Scientist: The target is a bacterial DUF433 domain-containing protein, and the binder is a 72-residue minibinder.

Target sequence: MRIQIPATVDLAKYIETSMFGDRPHIRGRRVPVATIVHSACSQQWGVSELAYQFSLSEAEVLAALLYYEEHKGDIEAQEMVYQAELDRMNGLYGKD

Starting design: MSEKEIKKRLRIFAKSLVKLVLEGKMRAGEAIDSIVKTVKIAYKGKSEKMIEKLIQYADDNFNKMLIENPNQ

This is the structural model for those sequences.
Amino acid sequence: MRIQIPATVDLAKYIETSMFGDRPHIRGRRVPVATIVHSACSQQWGVSELAYQFSLSEAEVLAALLYYEEHKGDIEAQEMVYQAELDRMNGLYGKD
Amino acid sequence: MSEKEIKKRLRIFAKSLVKLVLEGKMRAGEAIDSIVKTVKIAYKGKSEKMIEKLIQYADDNFNKMLIENPNQ
């Protein structure tokens, strides 16, 4: 019988913002939370496939998915700004 | 080589890596590692800040192209 369930999950064990700007990412890795979530949606990758693709444990993948749900608005707003700037920069180089 | 030309080459490189991932010949994490290694080697004469900027640019293009091209 379980005595108590923790009031919060400590996502800082798995997620940080220290390596490149303010983008939340897997601790110690260049794998943003947004990349995990958006790749899962676009490629229809489940937890095991995400773990394989990004060389992560399933715990790390689940932490990223939970983190996204807790910070969805902020993450998507940040990603929209990044994508708009990337599109602007890519448009400056043209296409052959 | 200008920064504009470098960025064009990085977009082409990122696109080639997406193709390998979608074909199952490379994992997405391996592609990200390849970007980091390739930029550091190819542009080792650049400042550390510029190298990080170029890595981020290539990584952003890789992620964008991966997301825009769902695997069927």

How does the binder sit?

Colleague: Its first helix lies against the target's Tyr93, and the start of its second hydrogen bonds to the target's Gln53, beside Trp45 and Phe54. The third helix runs past the target's Arg30, Arg23, Leu86 and Asn90, and the tail reaches Gln43. These structures and all the outcomes are computed, not measured, so real binding may differ.

Scientist: The first trial puts isoleucine in place of the binder's Leu22 and asparagine in place of Tyr57. How does binding shift, if at all?

Colleague: It shifts sharply downward in the prediction, with no reliable pose. Leu22 only grazes the target's Gln43, whereas Tyr57 rests on its Leu86 and Met89 and hydrogen bonds to Asn90. Losing that ring is the likelier cause, though the edits aren't separated. The start remains the working design.

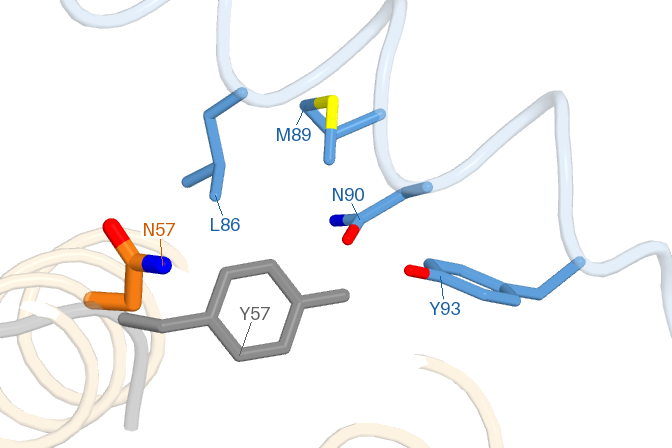
Asparagine in place of Tyr57, laid onto the earlier pose near the target's Leu86, Met89 and Asn90, with the old side chain gray, the new one orange and target residues blue. Here and below, any dashes link polar atoms that lie close in one sampled model; the description keeps to bonds found in a majority of the models.

Scientist: Does phenylalanine in place of Glu52, with aspartate in place of Asn61, help or hurt?

Colleague: It hurts predicted binding badly, and the binder finds no dependable placement. Glu52 forms a salt bridge with the target's Arg30, which phenylalanine cannot do. Asn61 touches the target's Leu86 and hydrogen bonds to Asn90, and aspartate would bring a charge there. Either could be responsible, and neither stays.

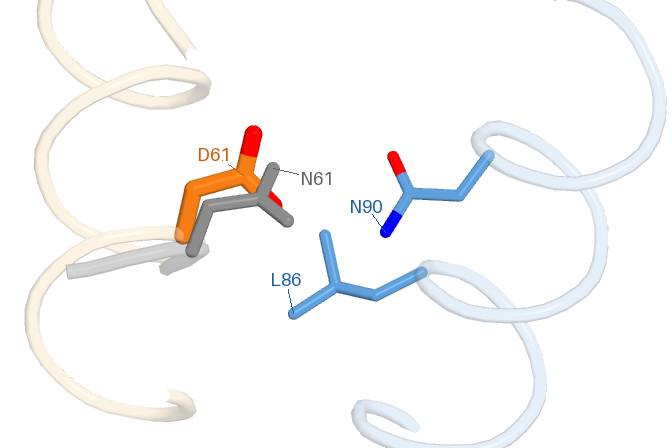
Aspartate in place of Asn61, with the target's Leu86 and Asn90.

Scientist: I'm deciding whether to order lysine in place of Arg11 with threonine in place of Asp60. Is that better or worse than the working design?

Colleague: Far worse; modelled binding drops and the pose becomes uncertain. Arg11 lies against the target's Asn90 and Tyr93, while Asp60 pairs with its Arg23 and touches Leu86. Lysine keeps its charge but threonine is neutral, so I suspect the salt bridge, without proof. Both edits are discarded.

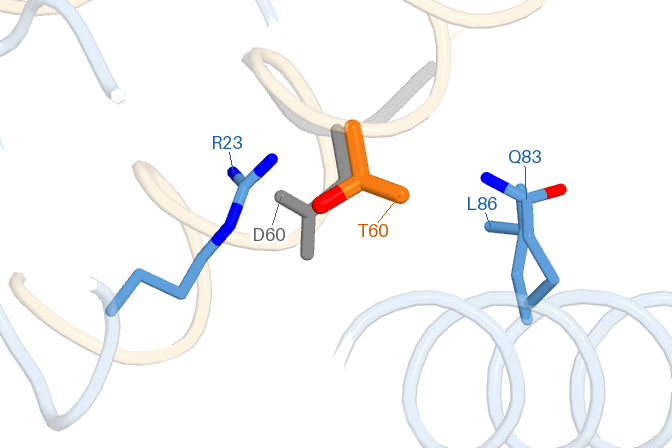
Threonine in place of Asp60, with the target's Arg23, Gln83 and Leu86.

Scientist: How does binding shift with alanine in place of Gly29, early in the second helix?

Colleague: It isn't predicted to shift appreciably. Alanine keeps the backbone hydrogen bond to the target's Gln53, and its methyl reaches Phe54 and Ser55. Elsewhere, gains and losses may cancel: the binder's Leu66 meets the target's Trp45, for instance, while its Ile32 leaves the target's Phe54. The working design is unchanged.

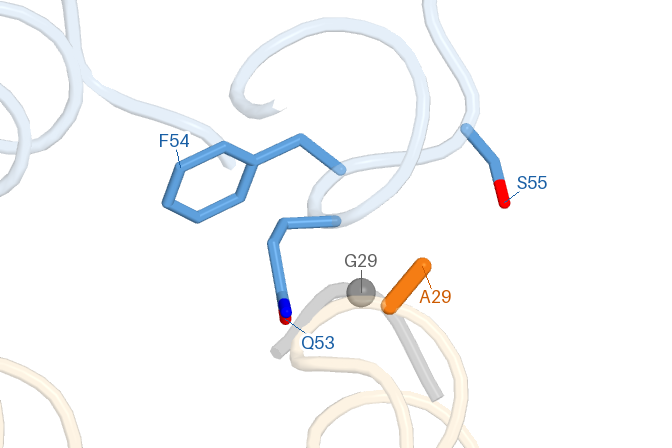
Alanine in place of Gly29, with the target's Gln53, Phe54 and Ser55.

Scientist: Does proline in place of Arg27, with lysine in place of Ala28, help or hurt?

Colleague: It is expected to hurt greatly, and no convincing complex forms. From its loop, Arg27 hydrogen bonds to the target's Tyr52 backbone and Ser55, which proline's side chain cannot do. Ala28 bonds to the target's Gln53 and nestles against Trp45 and Phe54, probably a poor place for a long, charged lysine. The pair is rejected.

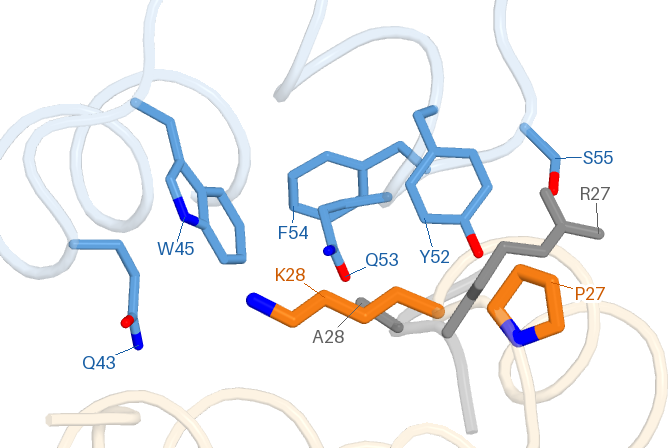
Proline in place of Arg27 and lysine in place of Ala28, with the target's Trp45, Tyr52, Gln53, Phe54 and Ser55.

Scientist: Would lysine in place of Met26, with aspartate in place of Ile32, bind better or worse?

Colleague: Much worse, by the prediction, with no trustworthy pose. Met26 only brushes the target's Gln53, but Ile32, in the second helix, packs against its Arg30 and Phe54. Aspartate might seem a partner for that arginine, yet it removes nonpolar surface and may bury a charge. Lysine could also contribute. Neither is kept.

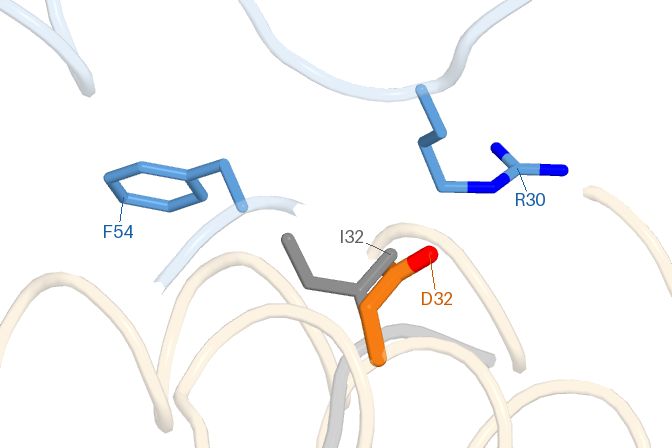
Aspartate in place of Ile32, with the target's Arg30 and Phe54.

Scientist: What shift comes from tyrosine in place of Lys7 together with alanine in place of Gly29?

Colleague: Predicted binding shifts upward. In the first helix, Lys7 touches only the target's Tyr93, while tyrosine spans Tyr93 and Met89. Ala29 again adds packing on the target's Phe54 and Ser55. Since alanine alone made little difference, the gain probably needs the tyrosine, alone or in combination. Both enter the working design.

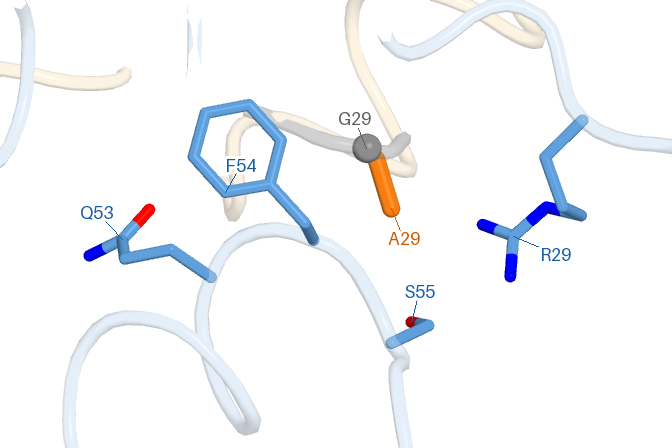
Alanine in place of Gly29, with the target's Arg29, Gln53, Phe54 and Ser55.

Scientist: Does arginine in place of Lys64, in the third helix, help or hurt?

Colleague: Neither, as modelled. Here lysine lies against the target's Gln83 and Leu86. Arginine keeps the Leu86 contact, hydrogen bonds to Gln83 and forms a salt bridge with Asp87. Those polar contacts bring no clear benefit, perhaps because they compete with water, so lysine stays.

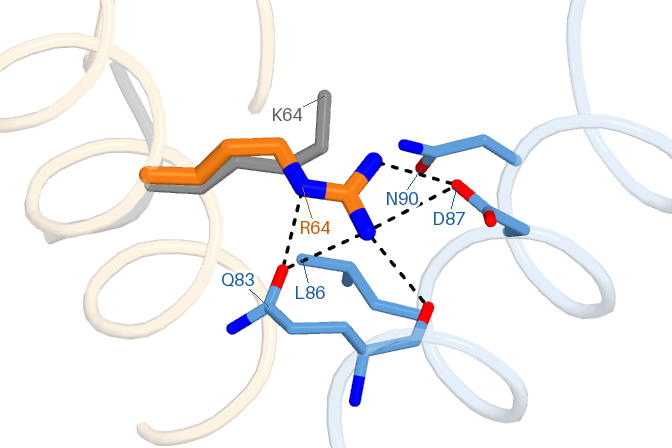
Arginine in place of Lys64, with the target's Gln83, Leu86 and Asp87.

Scientist: If I order valine in place of Ala28, is it better or worse than the working design?

Colleague: Better; computed binding improves. Valine preserves alanine's hydrogen bonds to the target's Gln53 and its packing on Gln53 and Phe54, and also reaches Trp45, which alanine misses in the current design. A slightly larger nonpolar group seems to fill this aromatic corner better. The binder's Gln56 gains a hydrogen bond to the target's Tyr82, though Arg27 and Leu66 lose their holds on the target's Ser55 and Trp45. Valine is carried forward.

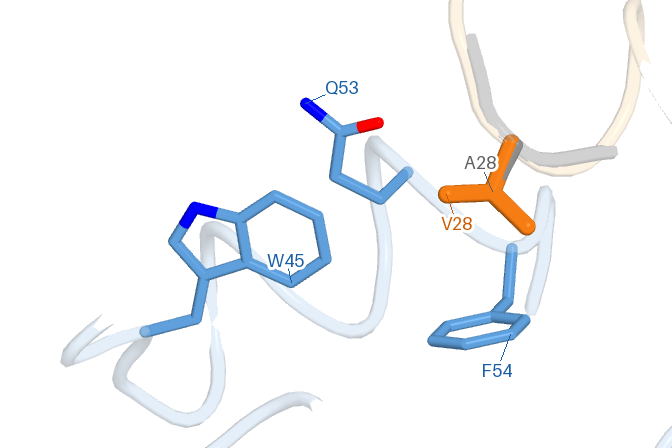
Valine in place of Ala28, with the target's Trp45, Gln53 and Phe54.

Scientist: How does binding shift with glycine in place of Lys4 and arginine in place of Tyr7?

Colleague: It doesn't shift noticeably in the prediction. Lys4 contacts the target's Tyr93, Lys95 and Asp96, whereas glycine just skims Tyr93. Arginine takes over tyrosine's packing on the target's Tyr93 and touches Met89 too. So position 7 may not strictly need a ring, although the edits could offset each other. Lys4 and Tyr7 remain.

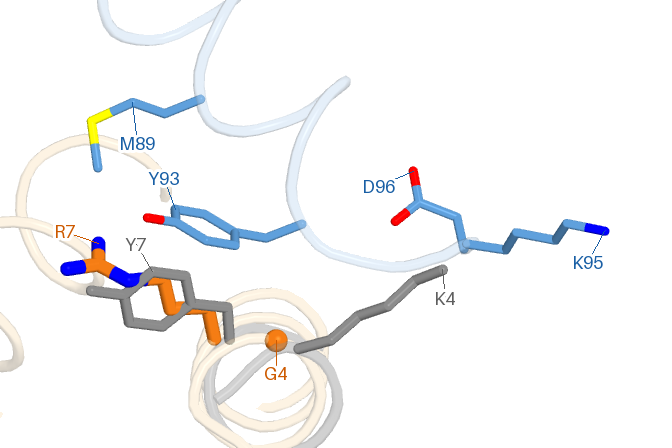
Glycine in place of Lys4 and arginine in place of Tyr7, with the target's Met89, Tyr93, Lys95 and Asp96.

Scientist: Does glutamate in place of Ala29, with phenylalanine in place of Tyr57, help or hurt?

Colleague: It hurts predicted binding. Glutamate retains alanine's contacts with the target's Gln53, Phe54 and Ser55, but brings a charge beside an aromatic ring. Phenylalanine still packs on the target's Leu86, Met89 and Asn90, but lacks the hydroxyl that bonds to Asn90. The binder's Gln56 also loses the target's Tyr82. The blame can't be divided, and both edits are dropped.

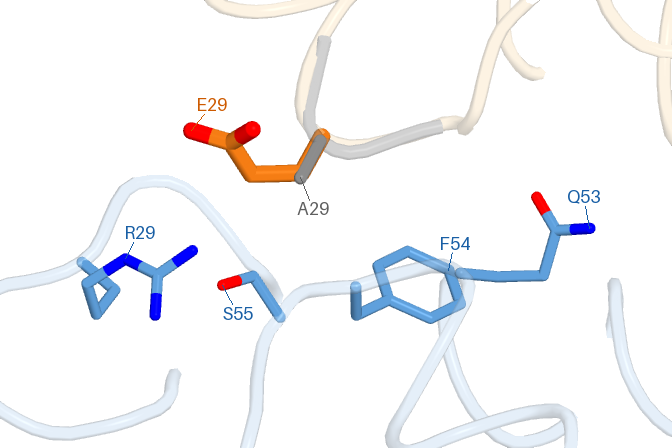
Glutamate in place of Ala29, with the target's Arg29, Gln53, Phe54 and Ser55.

Scientist: Is leucine in place of Asp59, in the third helix, better or worse?

Colleague: Neither, it's predicted to be about the same. Aspartate lies against the target's Arg30 without a salt bridge, and leucine can pack there too. Around that arginine, the binder's Val36 gains contact while Ile32 and Gln56 lose it. The charge seems dispensable here, but the working design keeps aspartate.

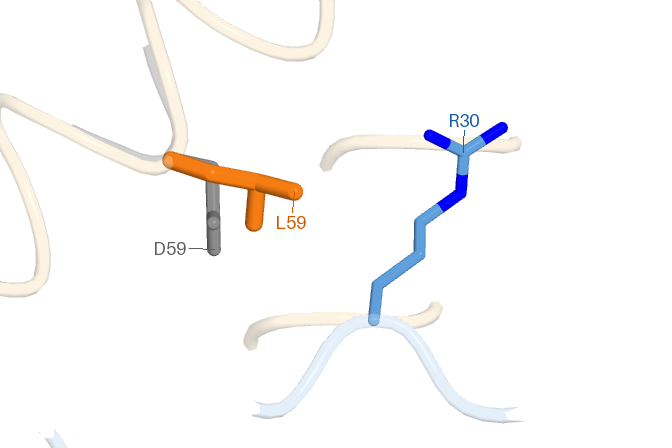
Leucine in place of Asp59, with the target's Arg30.

Scientist: With Val28 now present, how does arginine in place of Lys64 shift binding?

Colleague: Again, the computed binding hardly moves. Here lysine already pairs with the target's Asp87 and touches Leu86. Arginine does the same and adds hydrogen bonds to Gln83. Either long, positive side chain appears adequate, and lysine is retained.

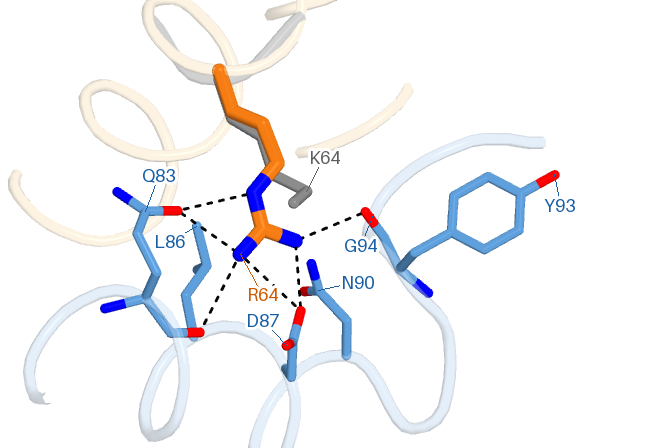
Arginine in place of Lys64, with the target's Gln83, Leu86 and Asp87.

Scientist: Does leucine in place of Tyr57 help or hurt?

Colleague: It hurts, according to the prediction. Tyrosine covers the target's Leu86, Met89 and Asn90 and hydrogen bonds to Asn90, while leucine only grazes Leu86 and Asn90. With this edit made alone, the inference is firmer: being nonpolar isn't enough, and tyrosine's reach, its hydroxyl or both matter. Tyr57 stays.

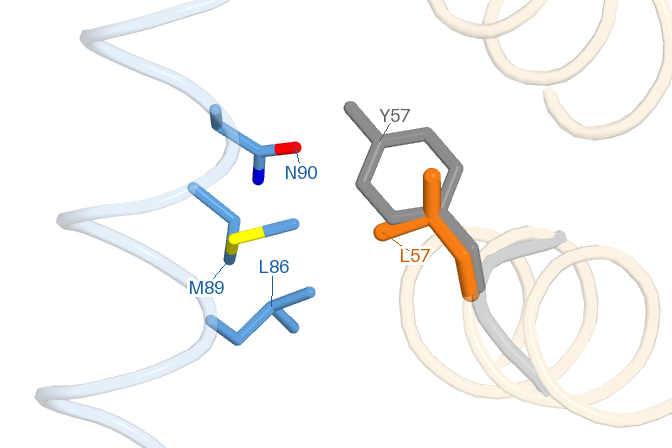
Leucine in place of Tyr57, with the target's Leu86, Met89 and Asn90.

Scientist: Would an order for valine in place of Glu52 give me a better or worse binder?

Colleague: Worse; expected binding drops. Glutamate's salt bridge to the target's Arg30 disappears, and valine makes no lasting contact. The binder's Ile32 also leaves that arginine, and its Asp60 loses the salt bridge to the target's Arg23. Glu52 may therefore help position this whole stretch, which fits the earlier result with phenylalanine. Glutamate is kept.

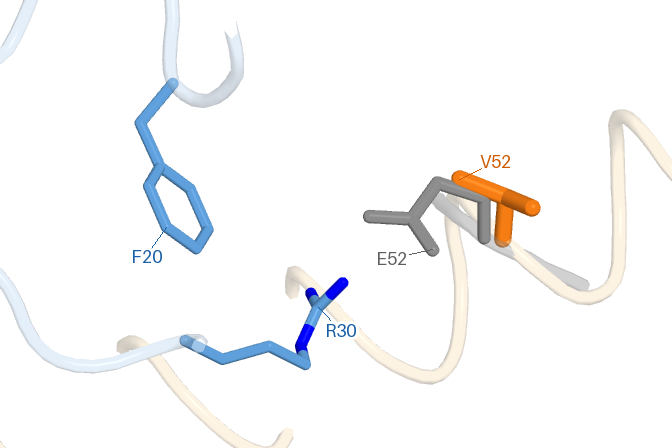
Valine in place of Glu52, with the target's Phe20 and Arg30.

Scientist: How does binding shift with leucine in place of Glu3 and alanine in place of Asn63?

Colleague: It shifts upward in the prediction. Leucine packs on the target's Tyr93, as glutamate does, and alanine, like asparagine, scarcely reaches the target's Thr35. Nearby, the binder's Leu66 and Ile67 gain packing on the target's Trp45 and Ser39. Leucine may suit the tyrosine ring better, and alanine favors a helix, but the contacts don't single out a cause. Both join the working design.

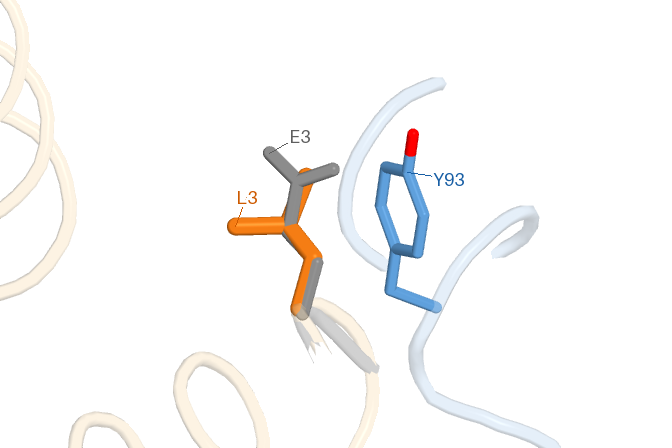
Leucine in place of Glu3, with the target's Tyr93.

Scientist: Does lysine in place of Ala42, with leucine in place of Asp59, help or hurt?

Colleague: It hurts modelled binding severely, leaving no credible pose. Asp59 lies against the target's Arg30, while Ala42, in the second helix, has no steady contact with the target. Leucine was tolerated in an earlier design, so lysine or the combination is suspect, perhaps through the binder's own fold. The contacts don't explain it, and neither edit is adopted.

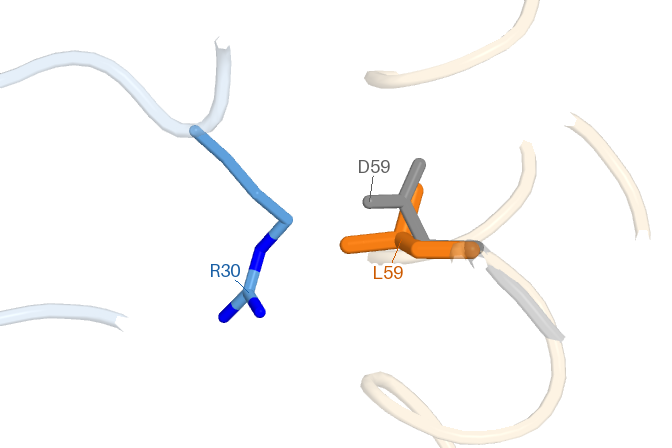
Leucine in place of Asp59, laid onto the earlier pose beside the target's Arg30.

Scientist: Which design comes out best overall?

Colleague: The one carrying Leu3, Tyr7, Val28, Ala29 and Ala63. It is predicted to bind far better than the start, with a confidently modelled interface.

Final design: MSLKEIYKRLRIFAKSLVKLVLEGKMRVAEAIDSIVKTVKIAYKGKSEKMIEKLIQYADDNFAKMLIENPNQ

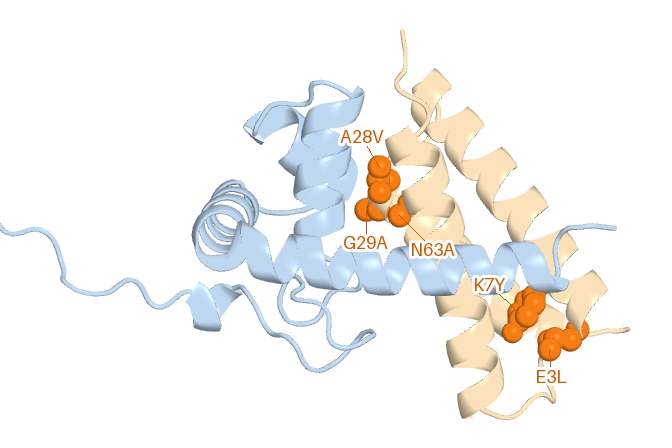
The whole final complex, with the target pale blue, the binder pale orange and side chains that differ from the start as orange spheres.

Scientist: What does this target want from a binder?

Colleague: The predictions favor a compact nonpolar residue, valine over alanine, at binder position 28, against the target's Trp45 and Phe54. Alanine fits at 29, and both positions hydrogen bond through their backbone to the target's Gln53. They favor tyrosine at 57 for the target's Leu86, Met89 and Asn90, and glutamate at 52 for its Arg30.

Around the target's Tyr93, they favor side chains with broad packing surfaces, such as the binder's Leu3 and Tyr7, though those gains came in paired edits, as did Ala63's. Binder position 64 accepts lysine or arginine.

The binder's Arg27, Ile32, Asp60 and Asn61 look worth preserving, on evidence from paired edits only. Avoid shortening Tyr57 or removing Glu52's charge, and be wary of new charges at binder positions 28, 29, 32 and 42.